# A minibinder for dynactin subunit 5

The target is dynactin subunit 5 from Dothideomycetes.

Target sequence: MSRPTARKAAPKGEYIETDSGNKVSRRSAITGTANITLGGRTVIMADVVLRGDLHPTRAVPSSSGKEVTPTSISIGRCTVISTGSVIKPPSRISRGQTHYYPMKIGDNVFVGPNCTISAISISSHVHIGANVTIHPFALIKENVKILPNTVVPANMVISSGSVVGGRPARIVGEVGEGWGVSGGGAGTGLGVGGGSEEKWVEGGDLRELVRSIK

Starting binder: GEEEKFLEFIGKNEFVKKNFDELMDKLAEKFGPEKPMEKIMEFMRRNGLSFDDMKYQIAYMPMDVLANMIQ

Predicted starting complex, target first:
């Protein structure tokens, strides 16, 4: 991932678009850009804070087996980080010193506004509502819905297909077989009488949502 | 199979092997010396985790945190 560069020629709107199709708000606060990876077609909205400066201090193996210093924050493709949210690597204190660990956010993840996220891993097709706090080292599997105003405690594992809510978070249900699949209802943009309305659903492919954000 | 490939991955990197050995030691302390791999497999099944997921966790998490999450 590269740091958002100076604007491409004559941008007209809020977002700077990278070569891989990421849209990064001019009003976002991204630090440590050398340590952040965006997968492409990913949106970083206004007032989002990415703390890439909080990086791990030791090399670890890559998928190829070679030792590399991992990125601080890895965000996948077609993921949307909504206004005011803070993405901050998990940390712990050891011998009076703070140590940071790499965090990974998958593809097609929707993060609602004003969240604070320090998960170690968030898998794909996760929908996170507004005003959610995710404490360090939480592990969130794919196809999870986190209700608004939820506080996910440190180290919590949220298994695939869960709906969680509350302060502290509890499993309150499961996503249905229609998770990520467009319904036929009015107002979704893909239902009867659709039109110019948005063509995305919670847990689904967010390409159309990303395309619509300008 | 997949378990063999997982163990080969663990063995290729000294840091990852130290982490894995630490995890195994902590799990052996919790559950008995013959149980650690069984507990890892149960944790994976319960949470829908693959061996690739476990590679990530062993490489990138503190092992005391991971051991506490297992059971």
């Amino acid at each position: 991932m590269s740091r958002p560069t100076a604007r491409k020629a004559a941008p007209k709107g809020e977002y700077i678009e990278t070569d891989s199709g990421n849209k990064v708000s001019r009003r976002s606060a991204i630090t440590g850009t050398a340590n952040i990876t965006l997968g492409g077609r990913t949106v970083i909205m206004a007032d989002v804070v990415l703390r890439g400066d909080l990086h791990p201090t030791r090399a670890v193996p890559s998928s190829s087996g070679k030792e590399v210093t991992p990125t601080s924050i890895s965000i996948g493709r077609c993921t949307v980080i909504s206004t005011g949210s803070v993405i901050k690597p998990p940390s712990r204190i050891s011998r009076g010193q703070t140590h940071y660990y790499p965090m990974k956010i998958g593809d097609n993840v929707f993060v609602g506004p004003n969240c604070t996220i320090s998960a170690i891993s968030i898998s794909s097709h996760v929908h996170i509502g507004a005003n959610v706090t995710i404490h360090p080292f939480a592990l969130i599997k794919e196809n999870v819905k986190i209700l608004p105003n939820t506080v996910v405690p440190a180290n919590m594992v949220i298994s695939s297909g869960s709906v969680v809510g509350g302060r502290p978070a509890r499993i309150v249900g499961e996503v249905g077989e229609g998770w990520g699949v467009s319904g036929g209802g009015a107002g979704t943009g893909l239902g009867v009488g659709g039109g110019s309305e948005e063509k995305w659903v919670e847990g689904g492919d967010l390409r159309e949502l990303v395309r619509s954000i300008k | 199979g997949e378990e063999e490939k997982f163990l080969e991955f663990i063995g290729k990197n000294e840091f990852v092997k130290k982490n894995f050995d630490e995890l195994m030691d902590k799990l052996a302390e919790k559950f008995g010396p013959e149980k650690p791999m069984e507990k890892i497999m149960e944790f994976m099944r319960r949470n829908g985790l693959s061996f690739d997921d476990m590679k990530y966790q062993i490489a990138y998490m503190p092992m005391d945190v991971l051991a506490n999450m297992i059971q």

All structures and binding outcomes here are computed predictions, not assay results.

## Around target V60 and P61

The first design changes binder N to S at position 13 and A to K at position 59. N13, in a loop, touches target P61 and hydrogen-bonds to target E67; A59, in helix 4, grazes target V60 and P61. The complex is predicted to be much tighter, and this design becomes the reference, on which further substitutions are made. S13 has no lasting contact, K59 lies against target V60, and the backbone of binder M61 gains a hydrogen bond to target R58. Lysine's longer reach may help, but either substitution could be responsible.

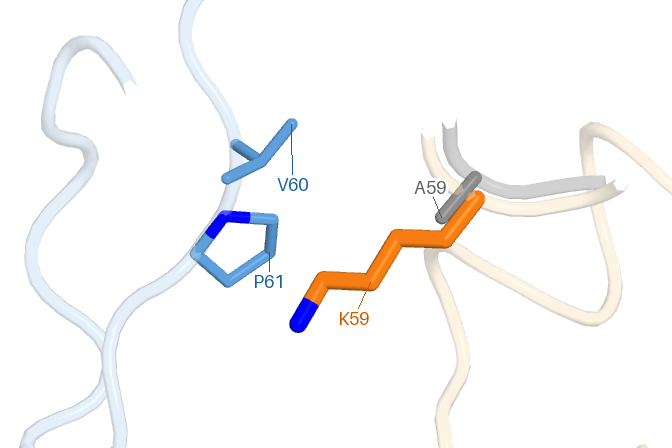
A to K at position 59 beside target V60 and P61, with the old side chain gray, the new one orange and target residues blue. Dashes in these pictures mark polar contacts in a single prediction; the description keeps to bonds found in a majority of the models.

Next comes Y to K at position 60, in helix 4, where the tyrosine rests against target V60, P70 and P102. This substitution greatly impairs predicted binding. The binder cannot be placed reliably, perhaps because a flexible, charged chain replaces a broad ring among nonpolar residues.

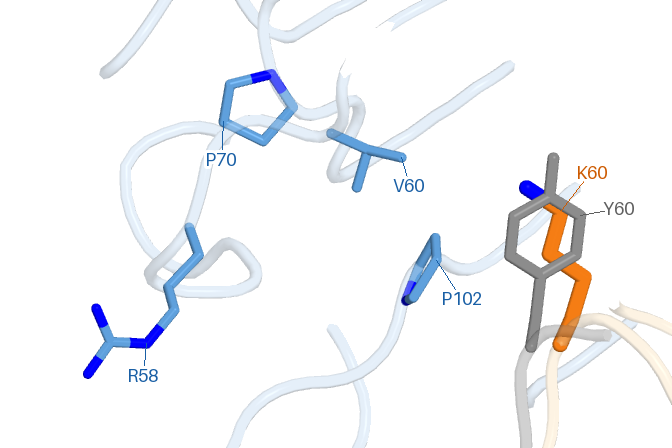
Y to K at position 60, with target R58, V60, P70 and P102.

## Around target R58, R92 and F137

This design combines N to Y at position 19 with P to Y at position 62. N19, in helix 2, brushes target R58, while the loop residue P62 nestles against target R92, Y101 and F137. The outcome is a large predicted loss of binding. No dependable pose emerges; tyrosine may crowd the proline's site, though position 19 could contribute.

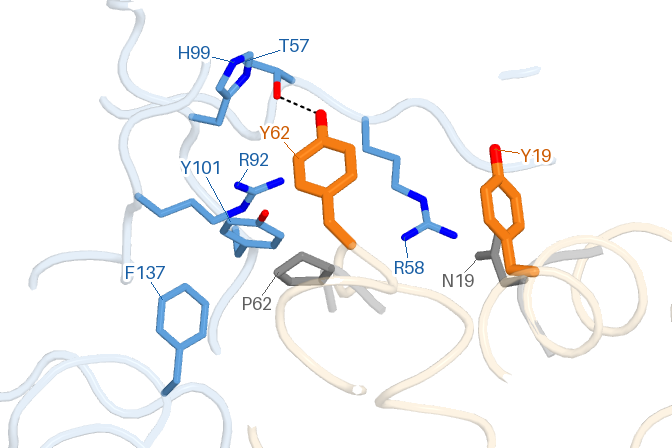
P to Y at position 62 and N to Y at position 19, with target R58, R92, Y101 and F137.

Another pairing is L to Y at position 49, a loop residue touching target K141, and P to W at position 62. If both are made, binding is expected to be much poorer. The binder's placement is again uncertain. Both designs exchange a compact, backbone-restraining proline for a bulky aromatic, suggesting a shared cause.

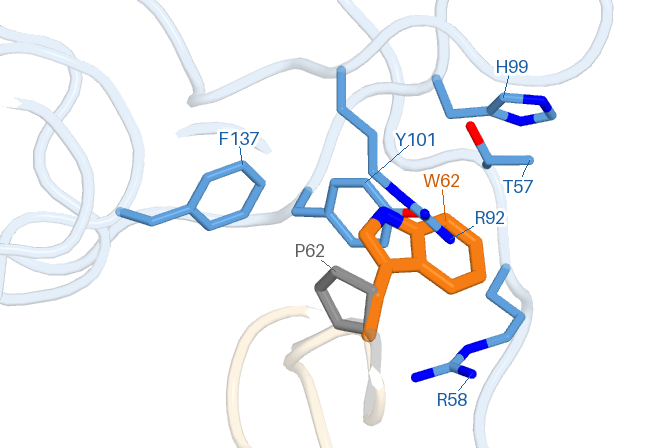
P to W at position 62, laid onto the earlier design's pose, with target R92, Y101 and F137.

F to Y at position 15 adds a hydroxyl to a helix 2 ring that meets target V60 and P61. The modelled complex is about as tight as with the reference, which stays. Y15 keeps both contacts, so the shared ring probably suffices, although binder M61 loses its backbone hydrogen bond to target R58.

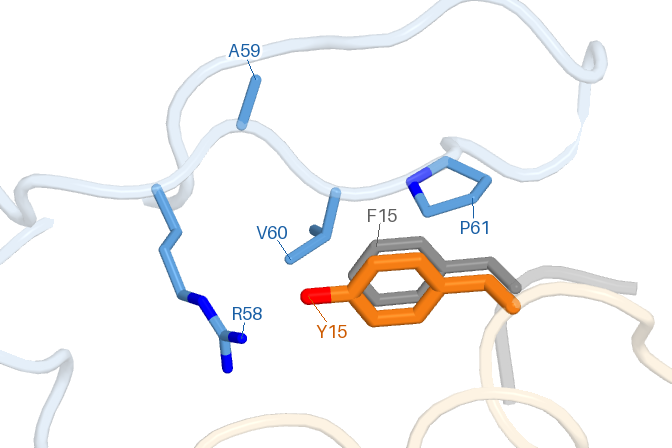
F to Y at position 15, with target V60 and P61.

Now take K to A at position 59 with V to I at position 65. K59 contacts target V60, and V65, in helix 5, contacts target F137. Together, these substitutions severely impair predicted binding. I65 still meets F137, but A59 has no stable contact and binder M61's hydrogen bond disappears, despite new packing elsewhere. The shortened side chain, isoleucine's extra bulk, or both may be costly.

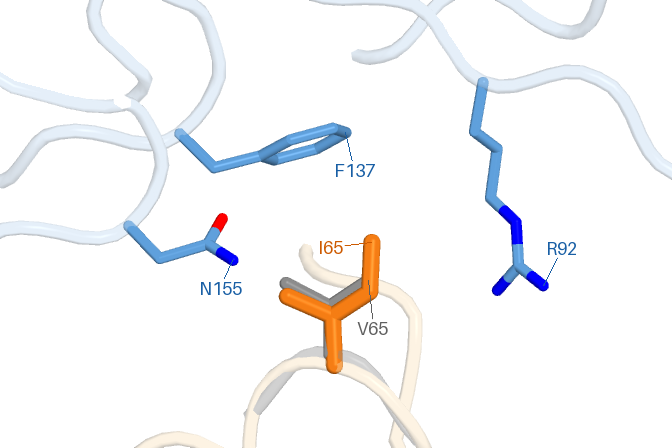
V to I at position 65, with target R92, F137 and N155.

## The charged target residues K104, K141 and R92

L to D at position 49 and Y to D at position 56 place acids near lysines: L49 touches target K141, and Y56, in helix 4, touches target K104. The computed outcome is a large loss of binding. D49 forms a salt bridge with K141, but binder D53 loses its own. D56 holds no steady contact, and binder F43 and N47 leave target V157. Opposite charge apparently cannot make up for the lost packing.

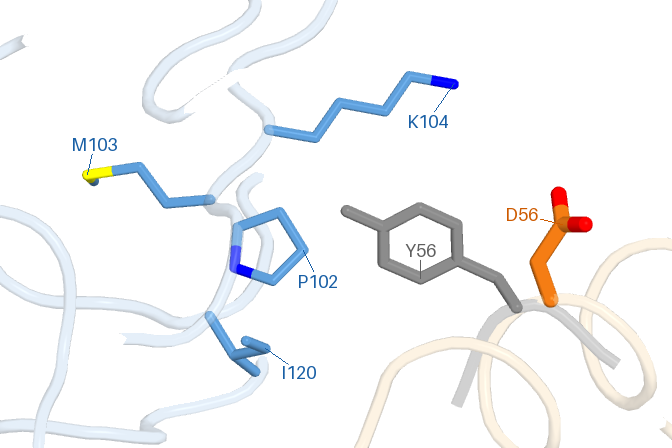
Y to D at position 56, with target K104 and I120.

The next design has Y to L at position 56, beside target K104, and D to N at position 64, in helix 5, where aspartate forms a salt bridge with target R92. With both made, binding is expected to be far poorer. No reliable pose results. Removing either the ring or the negative charge could explain this.

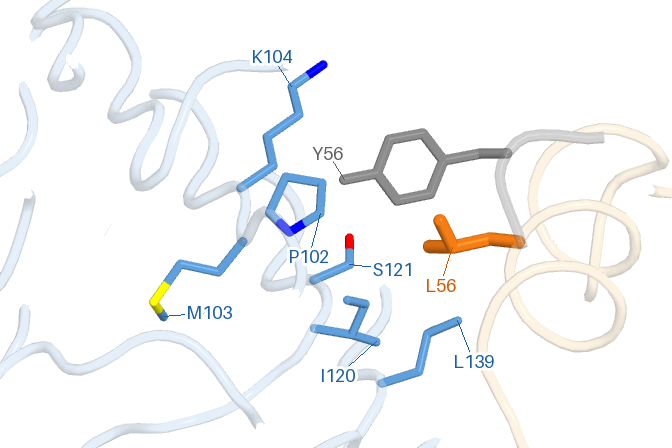
Y to L at position 56, with target K104, I120 and S121.

L to Y at position 49 now accompanies D to E at position 64, enlarging the partners of target K141 and R92, respectively. The complex is predicted to be much looser than with the reference, and its geometry is unresolved. Charge is preserved, so side-chain size or reach at either position may be the difficulty.

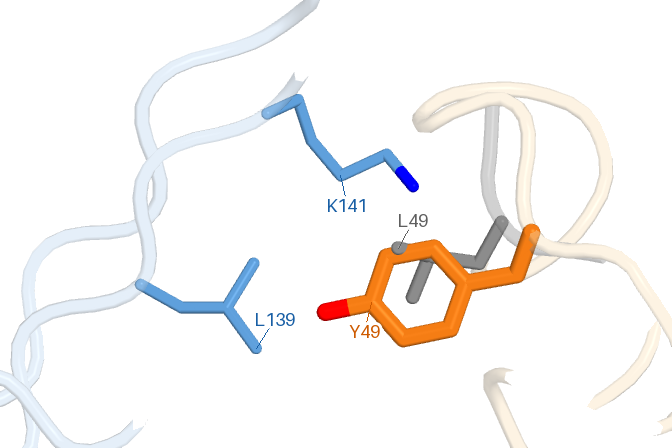
L to Y at position 49, with target L139 and K141.

P to W at position 62 is then made alone, at the contact with target R92, Y101 and F137. It sharply impairs predicted binding, leaving no trustworthy pose. Tryptophan is thus sufficient for a large loss, plausibly through crowding or an altered loop shape.

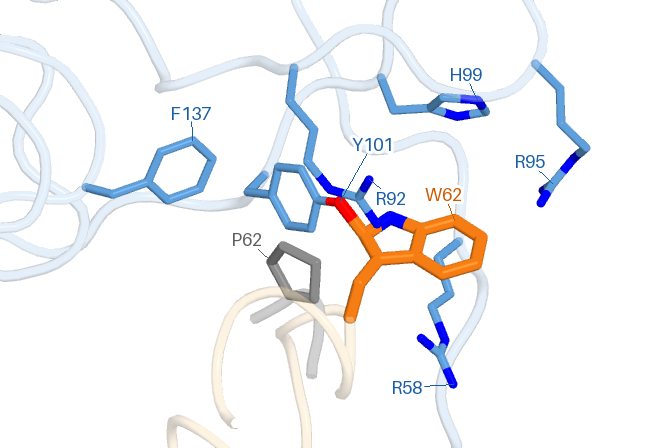
P to W at position 62, with target R92, Y101 and F137.

## Around target L139, F137 and I120

Consider N to Q at position 19 with Q to L at position 57. N19 grazes target R58, and Q57, in helix 4, lies against target L139. The outcome is a predicted gain in binding, and both substitutions enter the reference. Q19 remains peripheral, while L57 keeps the L139 contact; binder D53 and K59 add packing against target K141 and P61, respectively. Matching leucine with nonpolar leucine is the likelier explanation, though it is not tested alone.

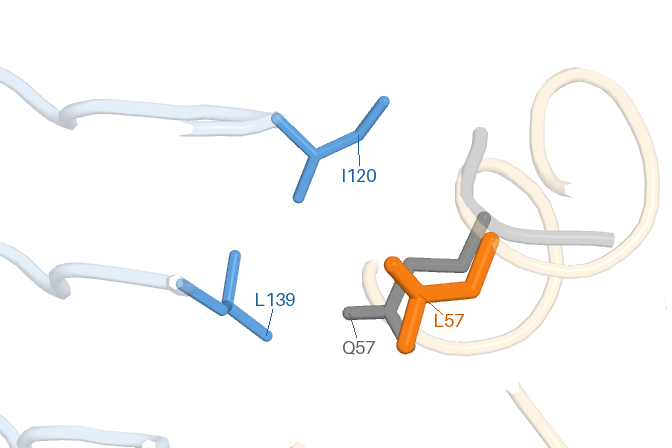
Q to L at position 57, with target I120 and L139.

P to M at position 62 puts a flexible, nonpolar chain where proline meets target R92, Y101 and F137. If it is made, binding is expected to be much poorer. The binder has no well-defined placement. Since methionine fares like the aromatics, proline's compact shape or backbone restraint probably matters more than hydrophobicity.

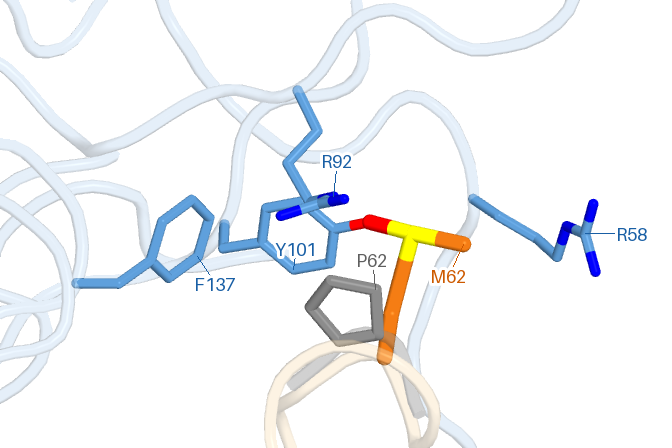
P to M at position 62, with target R92, Y101 and F137.

Y to Q at position 56 is combined with Y to K at position 60. In this reference, Y56 touches target K104 and hydrogen-bonds to the backbone of target I120, while Y60 covers target P70 and P102. The predicted complex is far looser, with no credible pose. Lysine at position 60 already caused a large loss alone, so little can be inferred about the glutamine.

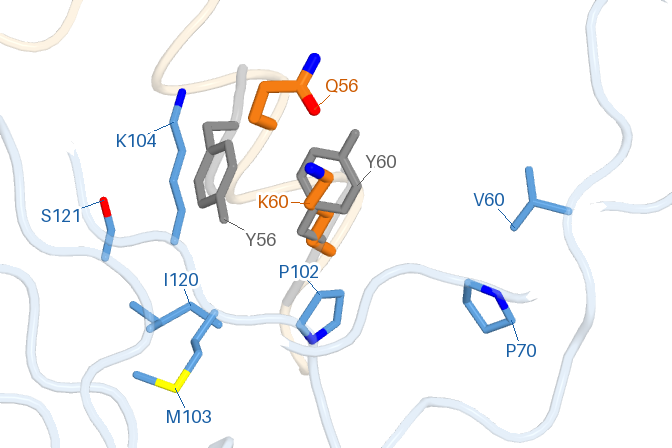
Y to K at position 60 and Y to Q at position 56, with target P70, P102, K104 and I120.

Next are F to I at position 43, in helix 3 against target V157, and L to R at position 57, against target L139. Introduced together, they greatly impair computed binding. The new contacts cannot be assigned. A charge beside L139 may be unfavorable, as may a smaller side chain over V157.

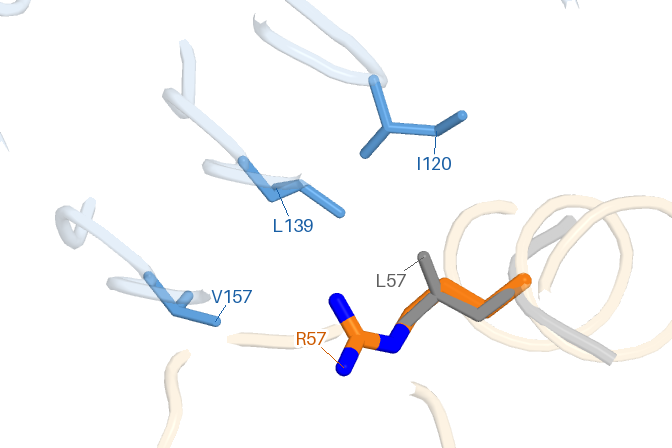
L to R at position 57, with target I120, L139 and V157.

## Target R58 and the interface rim

I to F at position 58 alters a helix 4 residue with no persistent target contact. The outcome is a predicted gain in binding, and this design becomes the reference. F58 only skims target R58, and binder K59 stops packing against target P61. These contacts do not explain the gain.

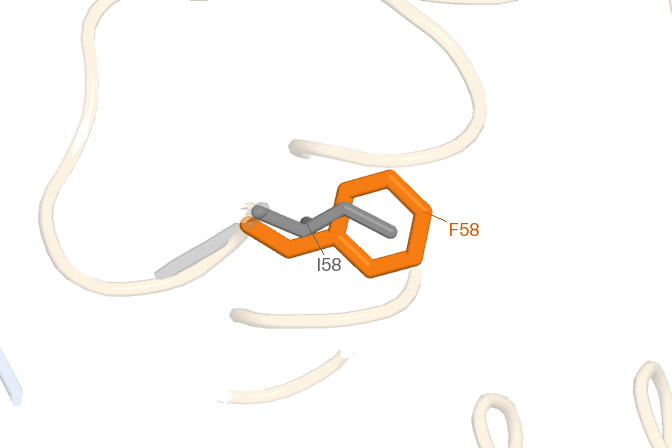
I to F at position 58, with no target residue near enough to draw.

M to A at position 61 shortens a loop residue resting on target F137. If it is made, binding is expected to be comparable, and the reference keeps methionine. The A61 backbone hydrogen-bonds to target R58 and binder M69 reaches target F137, which may compensate for the missing side chain.

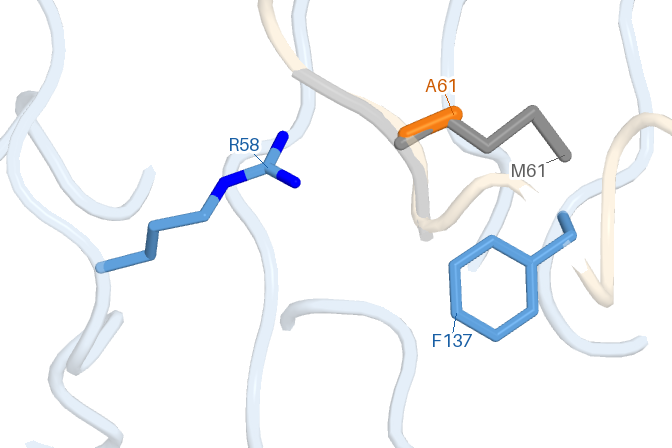
M to A at position 61, with target R58 and F137.

Q to V at position 19 is paired with K to A at position 59. Q19 brushes target R58. K59 touches target V60, hydrogen-bonds to the backbone of target P61, and bonds through its own backbone to target R58. The complex is predicted to be looser than with the reference. V19 only grazes R58, and A59 only grazes R58 and V60. Both designs that restore this alanine lose ground, suggesting that lysine contributes, although neither isolates it.

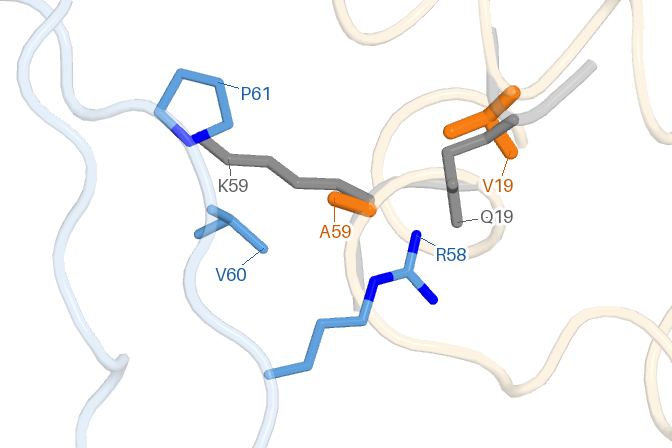
K to A at position 59 and Q to V at position 19, with target R58, V60 and P61.

I to V at position 10, in helix 1, and E to P at position 14, in helix 2, change residues lacking steady target contact. They have no real effect on predicted binding, and the reference stands. Neither new residue engages the target, and proline is probably tolerated because it sits at the start of its helix.

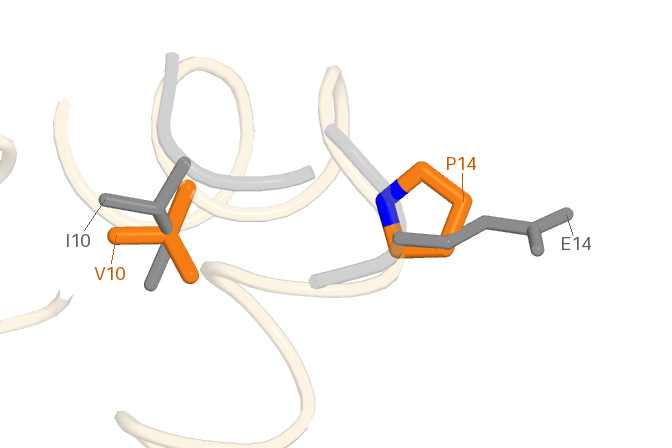
I to V at position 10 and E to P at position 14, with no target residue near enough to draw.

## The whole interface

The best design carries S13, Q19, L57, F58 and K59. Its interface is confidently modelled, and it is predicted to bind far better than the starting binder.

Final sequence: GEEEKFLEFIGKSEFVKKQFDELMDKLAEKFGPEKPMEKIMEFMRRNGLSFDDMKYLFKYMPMDVLANMIQ

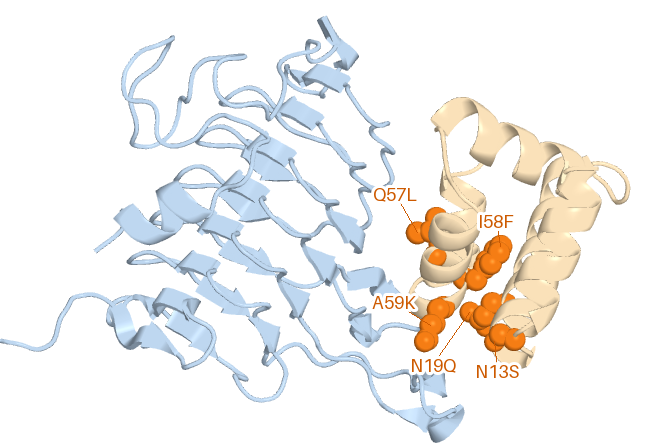
The final complex, with the target pale blue, the binder pale orange and side chains that differ from the start as orange spheres.

The predictions favor an interface carried by binder helix 4 and the following loop. The clearest preferences are proline at position 62, against target R92, Y101 and F137, and tyrosine at position 60, against target P70 and P102. Paired substitutions suggest an aromatic at binder position 56, a nonpolar leucine at 57 and a long lysine at 59, and more tentatively support keeping F43, L49, D64 and V65. Phenylalanine is favored at 58 for unclear reasons, while positions 10, 14, 15 and 61 tolerate the substitutions tried.

The predictions argue against replacing binder P62 with a larger residue, and against trading the binder's nonpolar packing for charge, even beside a target lysine.